The target was a MarR-family DNA-binding transcriptional regulator from Thalassospira: MKSEKSEFDLHRFLPFLMHHASEKVSLGFRDIYRDRYRMTRSEWRVLATLGQYGALTATEIVTHTGLHKTKVSRAVFSIEQRRWLRRAQNENDRRVHRLELTSQGQSAFQSLCEAGVAYDKKVRDFLGDADFKRLSDLLTKLNDL

The starting binder was an antibody Fv: VH: QVQLQESGPGLVKPSETLSLTCTVSGFNIRYAHLHWVRQAPGKGLEWLGVIYLKEGTKYNTPFTSRLTISVDTSKNQFSLKLSSVTAADTAVYYCARQFQSYFDHWGQGTLVTVSS VL: EIVLTQSPDFQSVTPKEKVTITCRASQSVSTNLHWYQQKPDQSPKLLIKHASTLASGIPSRFSGSGSGTDFTLTINSLEAEDAATYYCQQNSGYSWTFGQGTKLEIK

Backbone model:
């Protein structure tokens, strides 16, 4: 009787596949915000978080992005130097500031959102509509693991 | 495609807990900021609170001792519990989805009456 | 808490007239002020985002302006379907707050 052992293969291991696919897809979009605005990935993630959710504290941004607080602090400083965000005092604690996009920051975010829609379409065209939808559904389902 | 729908009992007795559920579809609930807003009859809109990233919450100050917002991502639902209700808690209760700094989608609302 | 005060509370208006509604914030909200329309027995509907940008599908007779603390919603040629209550909203403070509302009725 033949007995086939299932061998571990790193390159077929789902966490490995997802990590590398995520990096590849993410690098394609990075070139857009890097070339357009000279933004780092951390700066883009902070900008996008403020654009998506409105005013947040630095702690809330850490929670949303999963970035280390030092990276968040550096990104916030850089975006603030561009005049793309402002600080507003939290009325419940004056030592805590809410960070929100300015008109310029909002405009930059919307410019990148338009690029993001176009980039998503490029990925969809590469995979085909049916496979893109199935992949999106499966990735969403994995969030419930 | 984005939909939010409130459900729950329309009548709650004073001093008991008001419980509502909002069922959502058309977006990933895990990454959404989801709010409860209420409107007493003939009155304006009053923000109650928000939940995000499953356990992140922020409540309007008058409600911090009585309000709990929670989410069940496997059911695409988030919920409101408001304890120790009085007649002042009679209102239409809305769930709403945040985009940026505004609410881009609202449920249809459900009236909750607090009465003996 | 950032208080939003609308004016007027109520206005009876004739079709085709220009209508102006104001919202004053107790502290600066920059341009992060938004307007909603609520018709009787309906949920609020987004009209204007970021002080002056029309929401999708909103007729061009609606416009918004302002920044900081003083904001205006304008309806340039009122139509009967515009009879509703209008709310401003902000989230720059700790709490999300709404103005008390402005009710428009058609004569």
């Amino acid at each position: 009787m033949k007995s086939e052992k299932s061998e571990f293969d790193l390159h077929r291991f789902l966490p490995f596949l997802m990590h590398h696919a995520s990096e590849k897809v993410s690098l394609g979009f990075r070139d857009i915000y890097r070339d357009r605005y000279r933004m780092t990935r951390s700066e883009w993630r902070v900008l996008a978080t403020l654009g998506q959710y409105g005013a947040l504290t630095a702690t809330e941004i850490v929670t949303h992005t999963g970035l280390h607080k030092t990276k968040v602090s550096r990104a916030v400083f850089s975006i603030e130097q561009r005049r793309w965000l402002r600080r507003a005092q939290n009325e419940n604690d004056r030592r805590v500031h809410r960070l929100e996009l300015t008109s310029q920051g909002q405009s930059a975010f919307q410019s990148l959102c338009e690029a993001g829609v176009a980039y998503d379409k490029k990925v969809r065209d590469f995979l085909g509509d049916a496979d893109f939808k199935r992949l999106s559904d499966l990735l969403t389902k994995l969030n419930d693991l | 495609q984005v939909q939010l729908q409130e459900s729950g009992p329309g009548l709650v007795k004073p001093s008991e807990t008001l419980s509502l559920t909002c069922t959502v579809s058309g977006f990933n609930i895990r990454y959404a900021h989801l709010h409860w807003v209420r409107q007493a009859p003939g009155k304006g809109l009053e923000w109650l609170g928000v939940i995000y990233l499953k356990e992140g919450t922020k409540y309007n100050t008058p409600f911090t001792s009585r309000l709990t917002i929670s989410v069940d991502t496997s059911k695409n639902q988030f919920s409101l519990k408001l304890s120790s209700v009085t007649a002042a808690d009679t209102a239409v209760y809305y769930c709403a989805r945040q985009f940026q700094s505004y609410f881009d989608h609202w449920g249809q609302g459900t009236l909750v009456t607090v009465s003996s | 808490e950032i208080v939003l005060t609308q004016s007027p509370d109520f206005q009876s208006v004739t079709p085709k007239e220009k209508v102006t509604i104001t919202c004053r914030a107790s502290q600066s909200v920059s341009t992060n002020l938004h307007w909603y329309q609520q018709k009787p027995d309906q949920s609020p509907k987004l009209l204007i985002k970021h002080a002056s940008t029309l929401a999708s599908g909103i007729p061009s007779r609606f416009s918004g302006s302002g920044s900081g603390t003083d904001f205006t919603l304008t309806i340039n040629s009122l139509e009967a379907e515009d009879a509703a209550t209008y709310y401003c909203q902000q989230n720059s403070g700790y709490s999300w707050t709404f103005g008390q509302g402005t009710k428009l009725e058609i004569k």

Structures and binding outcomes here were all computed, not measured. Binder residues are marked heavy or light and numbered sequentially along each chain.

The site had two main patches. The heavy loops met target Gly51 to Gly54 and the nearby helical residues Glu60, Thr63 and His64, with an outlying contact at target Asn143. The light chain met target strand residues Arg86, Arg98 and Glu100 and their surroundings. Many of the hydrogen bonds involved backbone atoms.

The first step combined heavy Asn28Phe + Arg30Tyr + Gln100Val. Heavy Asn28 had grazed target Thr140 and Asn143, and heavy Arg30 had rested against Asn143. Heavy Gln100 had touched target Gly51 and made backbone hydrogen bonds with Gln52 and Gly54. Predicted binding was reduced, so the parent sequence, meaning the best design so far, stayed. No reliable pose emerged, and no single mutation could be blamed.

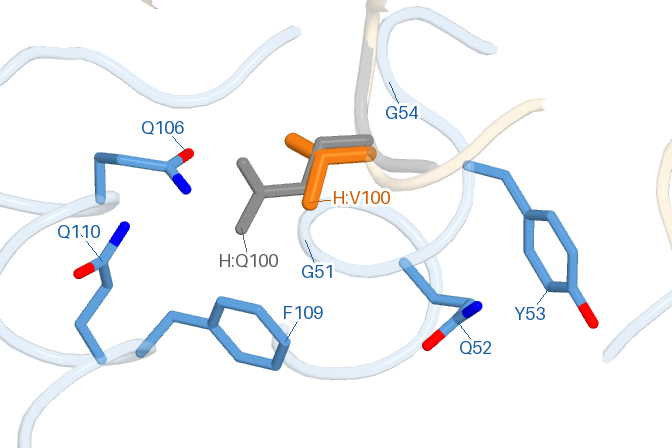
Heavy Gln100Val, laid onto the parent pose near target Gly51, Gln52 and Gly54, with the old side chain gray, the new one orange and target residues blue. Only one of the repeated predictions is pictured each time, with dashes for its possible hydrogen bonds; the discussion ignores those that don't recur across predictions.

Heavy His33Tyr changed a CDR-H1 ring that lay against target Tyr53 and His64 and hydrogen-bonded to the latter. There was reason to expect weaker binding, and the mutation was dropped. The variant could not be placed with confidence; perhaps the larger ring fitted poorly in this parent sequence.

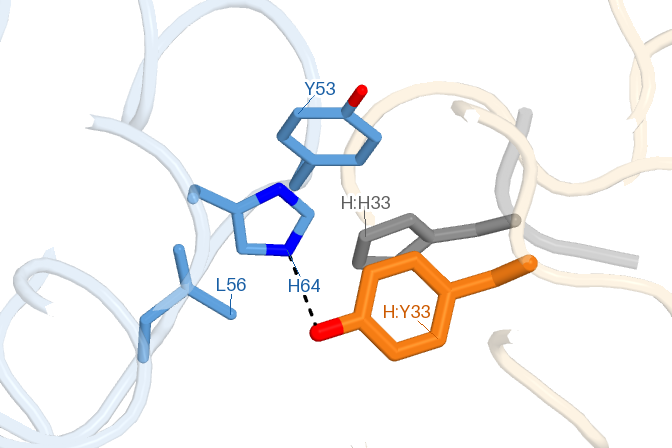
Heavy His33Tyr beside target Tyr53, Leu56 and His64.

Next came heavy Arg30Tyr + heavy Gln98Tyr + light Thr31Ala. The old residues had, respectively, touched target Asn143, hydrogen-bonded to the target Tyr53 backbone and hydrogen-bonded to target Ser103. Predicted affinity fell relative to the parent sequence, which was retained. Losing polar side-chain contacts may have hurt, but there was no dependable pose to check.

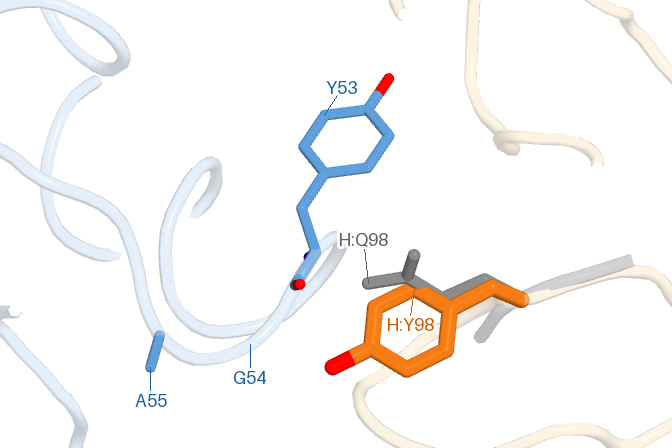
Heavy Gln98Tyr, laid onto the parent pose near target Tyr53, Gly54 and Ala55.

Heavy His33Phe returned to the histidine that contacted target Tyr53 and His64. Modelled binding was reduced, and the histidine stayed. The pose was again uncertain. Phenylalanine cannot supply the side-chain hydrogen bond, but since tyrosine had also lost, ring size was a plausible shared cause.

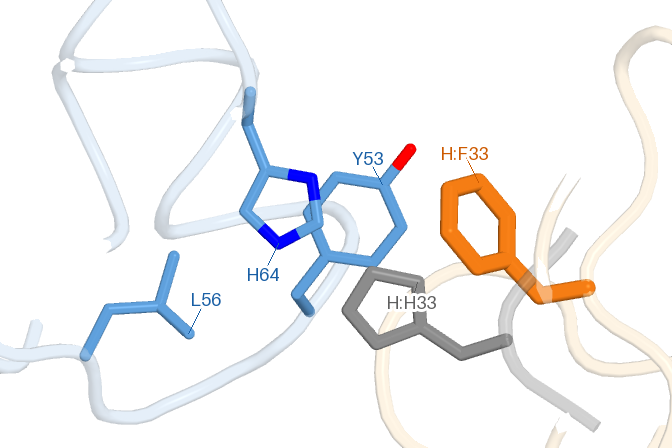
Heavy His33Phe beside target Tyr53, Leu56 and His64.

Light Ser92Tyr + Gly93Gln altered two CDR-L3 residues whose backbones hydrogen-bonded to target Arg98; the serine also bonded to target Glu100. Weaker binding was expected, and the pair was discarded. No convincing pose was found. Added bulk, or the loss of glycine's conformational freedom, may have disturbed the loop.

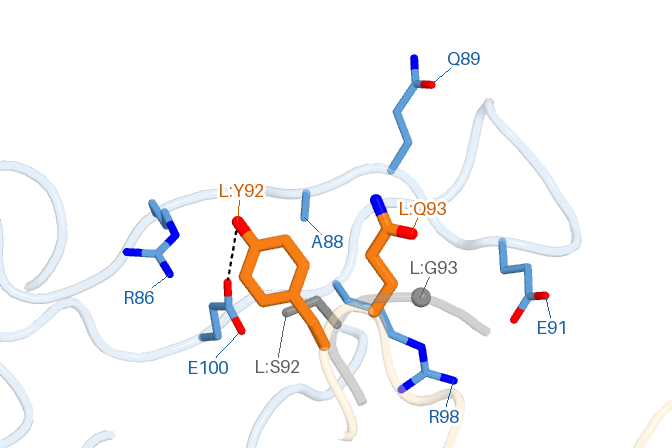
Light Ser92Tyr + Gly93Gln near target Glu91, Arg98 and Glu100.

Heavy Glu55Leu replaced a CDR-H2 residue with no steady target contact. Predicted affinity rose, and the variant became the parent sequence. The leucine packed against target Thr63 and His64, while heavy His33 and Leu53 lost their packing on that histidine. The likely benefit was nonpolar contact with the helix, perhaps helped by removing a negative charge near target Glu60.

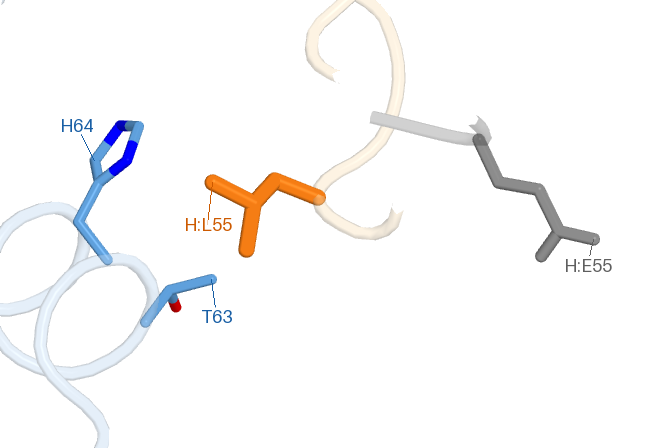
Heavy Glu55Leu near target Thr63 and His64, with the old binder laid onto the new pose.

The next step paired heavy His33Tyr + Gln100Ser. By now the histidine touched only target Tyr53, and the glutamine made a backbone hydrogen bond with target Gln52. Computed binding improved, and both mutations were carried forward. Heavy Tyr33 packed against target Tyr53 and His64 and hydrogen-bonded to His64. Heavy Ser100 bonded to the target Gly51 backbone, while its own backbone paired with target Gln52 and Gly54. Heavy Tyr31 and Phe99 regained contacts with target Tyr53 and Gln52, respectively, and heavy Leu55 left target His64. A small serine may have let CDR-H3 settle closer. Tyrosine had lost on its own earlier, so either its effect depended on its neighbours or the serine outweighed its cost.

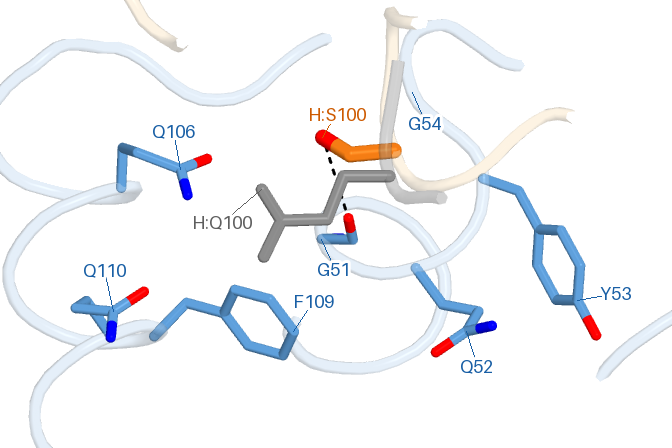
Heavy Gln100Ser beside target Gly51, Gln52 and Gly54.

Heavy Lys58Trp replaced a positive charge lying close to another, target Arg98. Binding was expected to be neither stronger nor weaker, so the lysine stayed. The tryptophan found no consistent partner. Light Tyr94 gained a hydrogen bond to target Glu60, while light Ser92 lost its backbone bond to target Arg98. Any relief of repulsion was apparently small or offset.

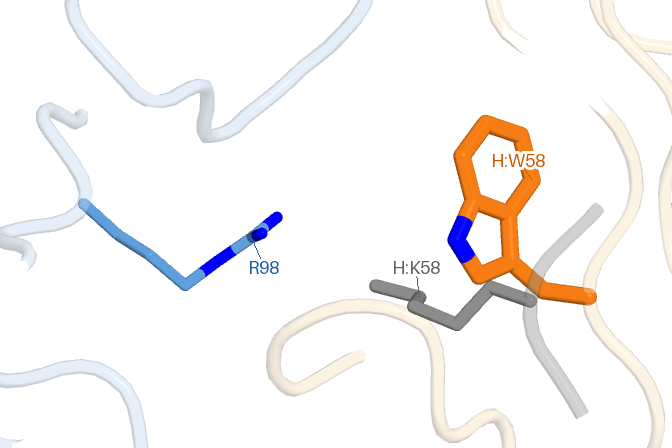
Heavy Lys58Trp near target Arg98.

Heavy Leu55Lys changed the leucine now resting on target Glu60 and Thr63. Predicted affinity fell, and the leucine was kept. The lysine formed a salt bridge with target Glu60 but gave up Thr63, and light Ser92 lost its backbone bond to target Arg98. Charged groups pay a price for shedding water, which may explain why leucine beat both glutamate and lysine here.

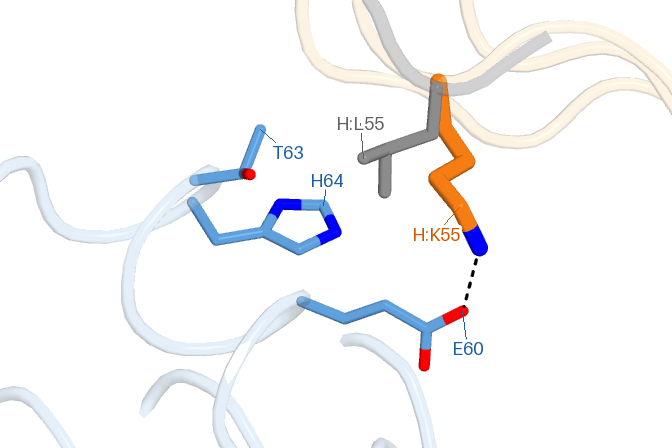
Heavy Leu55Lys near target Glu60, Thr63 and His64.

Heavy Tyr52Phe + heavy Ser100Tyr + light Ser30Leu followed. The old residues had, respectively, touched target His64, hydrogen-bonded to target Gly51, Gln52 and Gly54, and touched target Arg86. Modelled binding was reduced, and none was kept. Heavy Phe52 still met target His64, and light Leu30 added contact with target Glu100. Heavy Tyr100 packed against target Gly51 and Gln106 but kept only the Gln52 hydrogen bond. Extra packing seemed not to repay the lost bonds, although the three effects could not be separated.

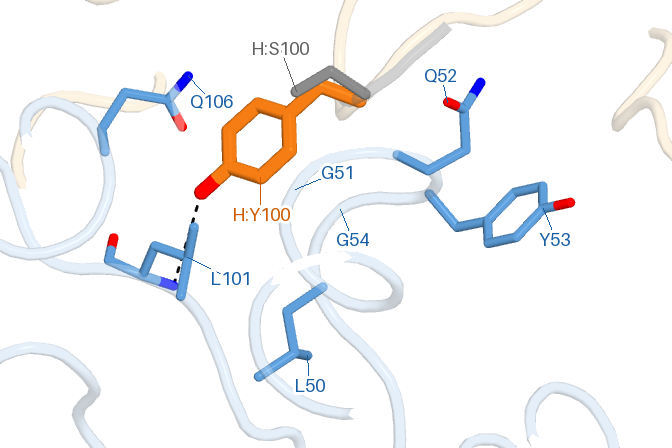
Heavy Ser100Tyr among target Gly51, Gln52, Gly54 and Gln106.

Heavy Arg30Ala removed a side chain that now formed a salt bridge with target Asp144. There was reason to expect about the same binding, and the parent sequence stood. Alanine made no lasting contact, suggesting that this outlying bridge contributed little overall.

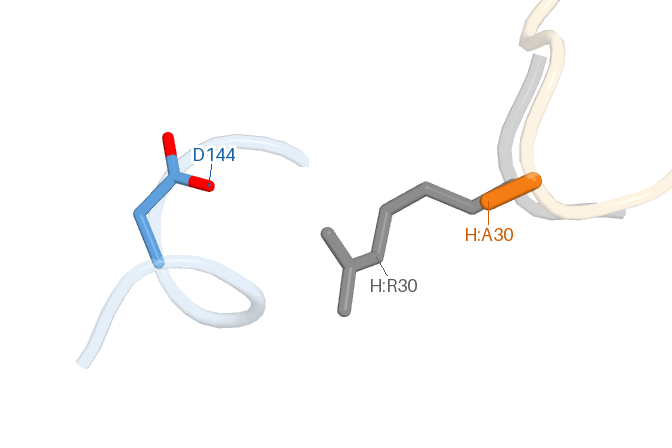
Heavy Arg30Ala near target Asp144.

Heavy Tyr31Phe took the hydroxyl from a residue whose backbone hydrogen-bonded to target Tyr53. Computed affinity rose, making this the parent sequence. The backbone bond persisted, and the contacts did not explain the gain.

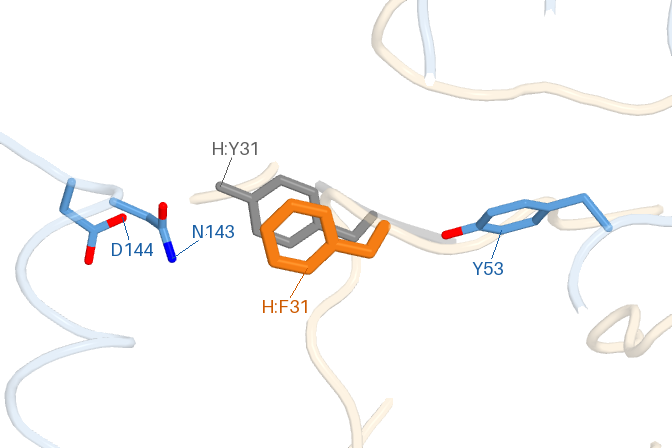
Heavy Tyr31Phe near target Tyr53, Asn143 and Asp144.

Heavy Ser100Gln restored the starting residue where the serine's backbone paired with target Gln52 and Gly54. Predicted binding was reduced, so serine stayed. Glutamine touched and hydrogen-bonded to target Gly51 and kept the Gln52 bond, but lost the one to Gly54. Light His50 also lost a hydrogen bond to target Gln106. This step isolated a preference for serine over glutamine, probably because the shorter side chain made backbone pairing easier.

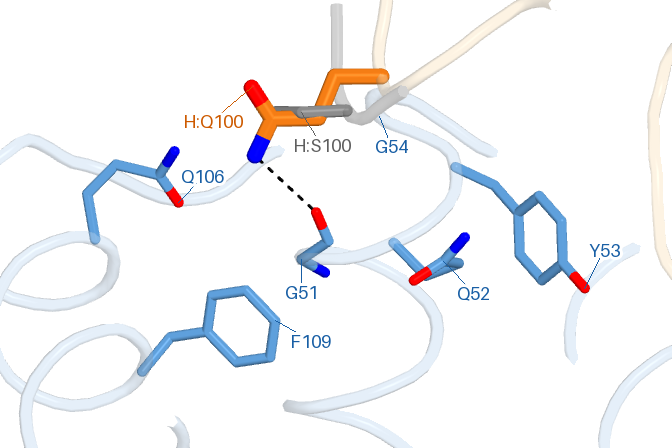
Heavy Ser100Gln beside target Gly51, Gln52, Gly54 and Gln106.

Heavy Arg30His + Tyr52Arg + Phe99Tyr changed residues that had, respectively, bridged to target Asp144, leaned on target His64 and lain against target Gln52. There was reason to expect stronger binding, and all three entered the parent sequence. Heavy His30 touched target Asn143 and hydrogen-bonded to Asp144, heavy Arg52 formed a salt bridge with target Glu60, and heavy Tyr99 stayed on target Gln52. New hydrogen bonds also joined heavy Thr73 to target Asp144 and light Asn91 to target Arg98. Pairing arginine with the helix's acidic residue plausibly helped, but none of these mutations was tested alone.

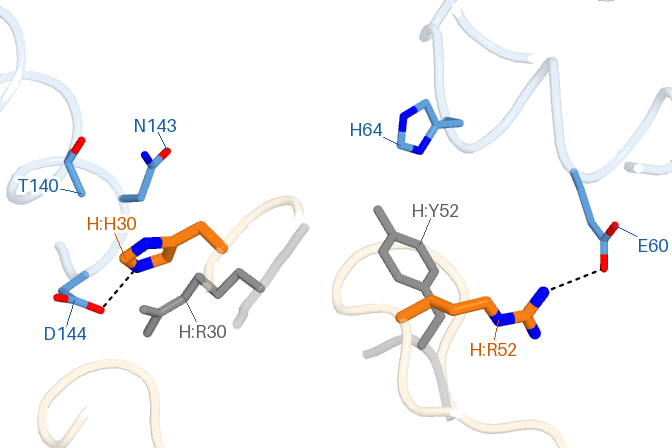
Heavy Arg30His + Tyr52Arg with target Glu60, His64, Asn143 and Asp144.

Light Asn32Ser shortened a side chain that hydrogen-bonded to target Glu100 and the Leu101 backbone. Predicted affinity stayed about level, and the asparagine remained. Serine only brushed target Glu100, and light Ser28 and Asn91 lost bonds to target Arg86 and Arg98, respectively. The contacts did not explain why these losses cost so little.

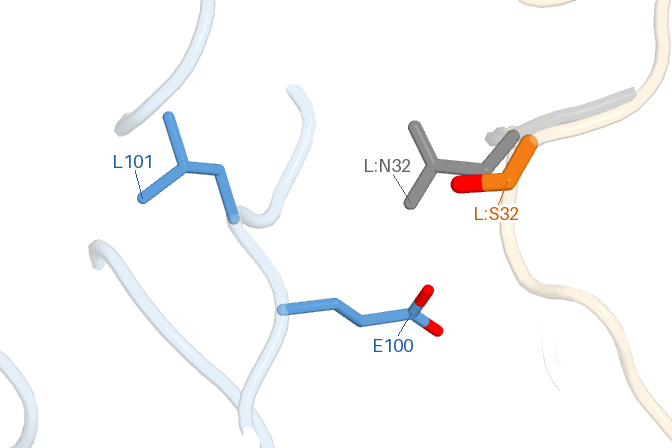
Light Asn32Ser near target Glu100 and Leu101.

The best design overall carried heavy Arg30His + Tyr31Phe + His33Tyr + Tyr52Arg + Glu55Leu + Phe99Tyr + Gln100Ser, with the light chain unchanged. It was predicted to bind far better than the start, through a confidently modelled interface.

Its sequence was: VH: QVQLQESGPGLVKPSETLSLTCTVSGFNIHFAYLHWVRQAPGKGLEWLGVIRLKLGTKYNTPFTSRLTISVDTSKNQFSLKLSSVTAADTAVYYCARQYSSYFDHWGQGTLVTVSS VL: EIVLTQSPDFQSVTPKEKVTITCRASQSVSTNLHWYQQKPDQSPKLLIKHASTLASGIPSRFSGSGSGTDFTLTINSLEAEDAATYYCQQNSGYSWTFGQGTKLEIK

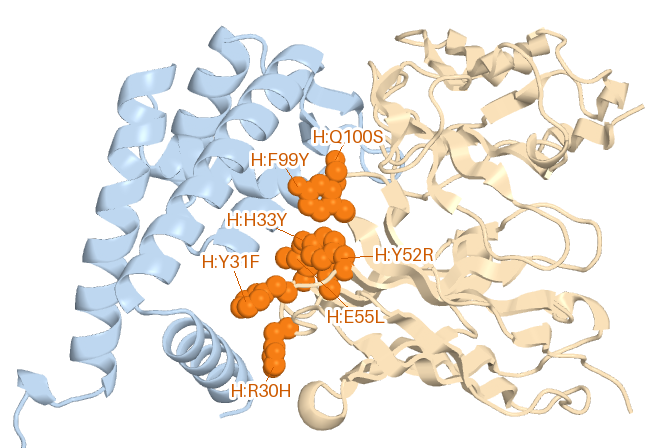
The whole final complex, with the target pale blue, the binder pale orange and side chains that differ from the start as orange spheres.

The predictions favored a binder that matched the backbone of target Gly51 to Gly54 and covered the neighbouring helix. The clearest preferences were a small serine at heavy 100, a nonpolar leucine at heavy 55 against target Glu60 and Thr63, and phenylalanine over tyrosine at heavy 31. Supported only in combination were tyrosines at heavy 33 and 99 against target Tyr53 and Gln52, arginine at heavy 52 opposite target Glu60, and histidine at heavy 30, where alanine was also tolerated. Heavy Gln98 kept its hydrogen bond to target Tyr53, while the backbone of light 91 to 94 held target Arg98 and Glu91.

The predictions disfavored either charge at heavy 55, larger side chains at heavy 100, and enlarging heavy 33 alone in the starting sequence. Combinations adding bulk at heavy 98 or light 92 and 93 also lost. A salt bridge by itself was a poor guide to predicted affinity: one was removed at little cost, and another was gained in a step that fared worse.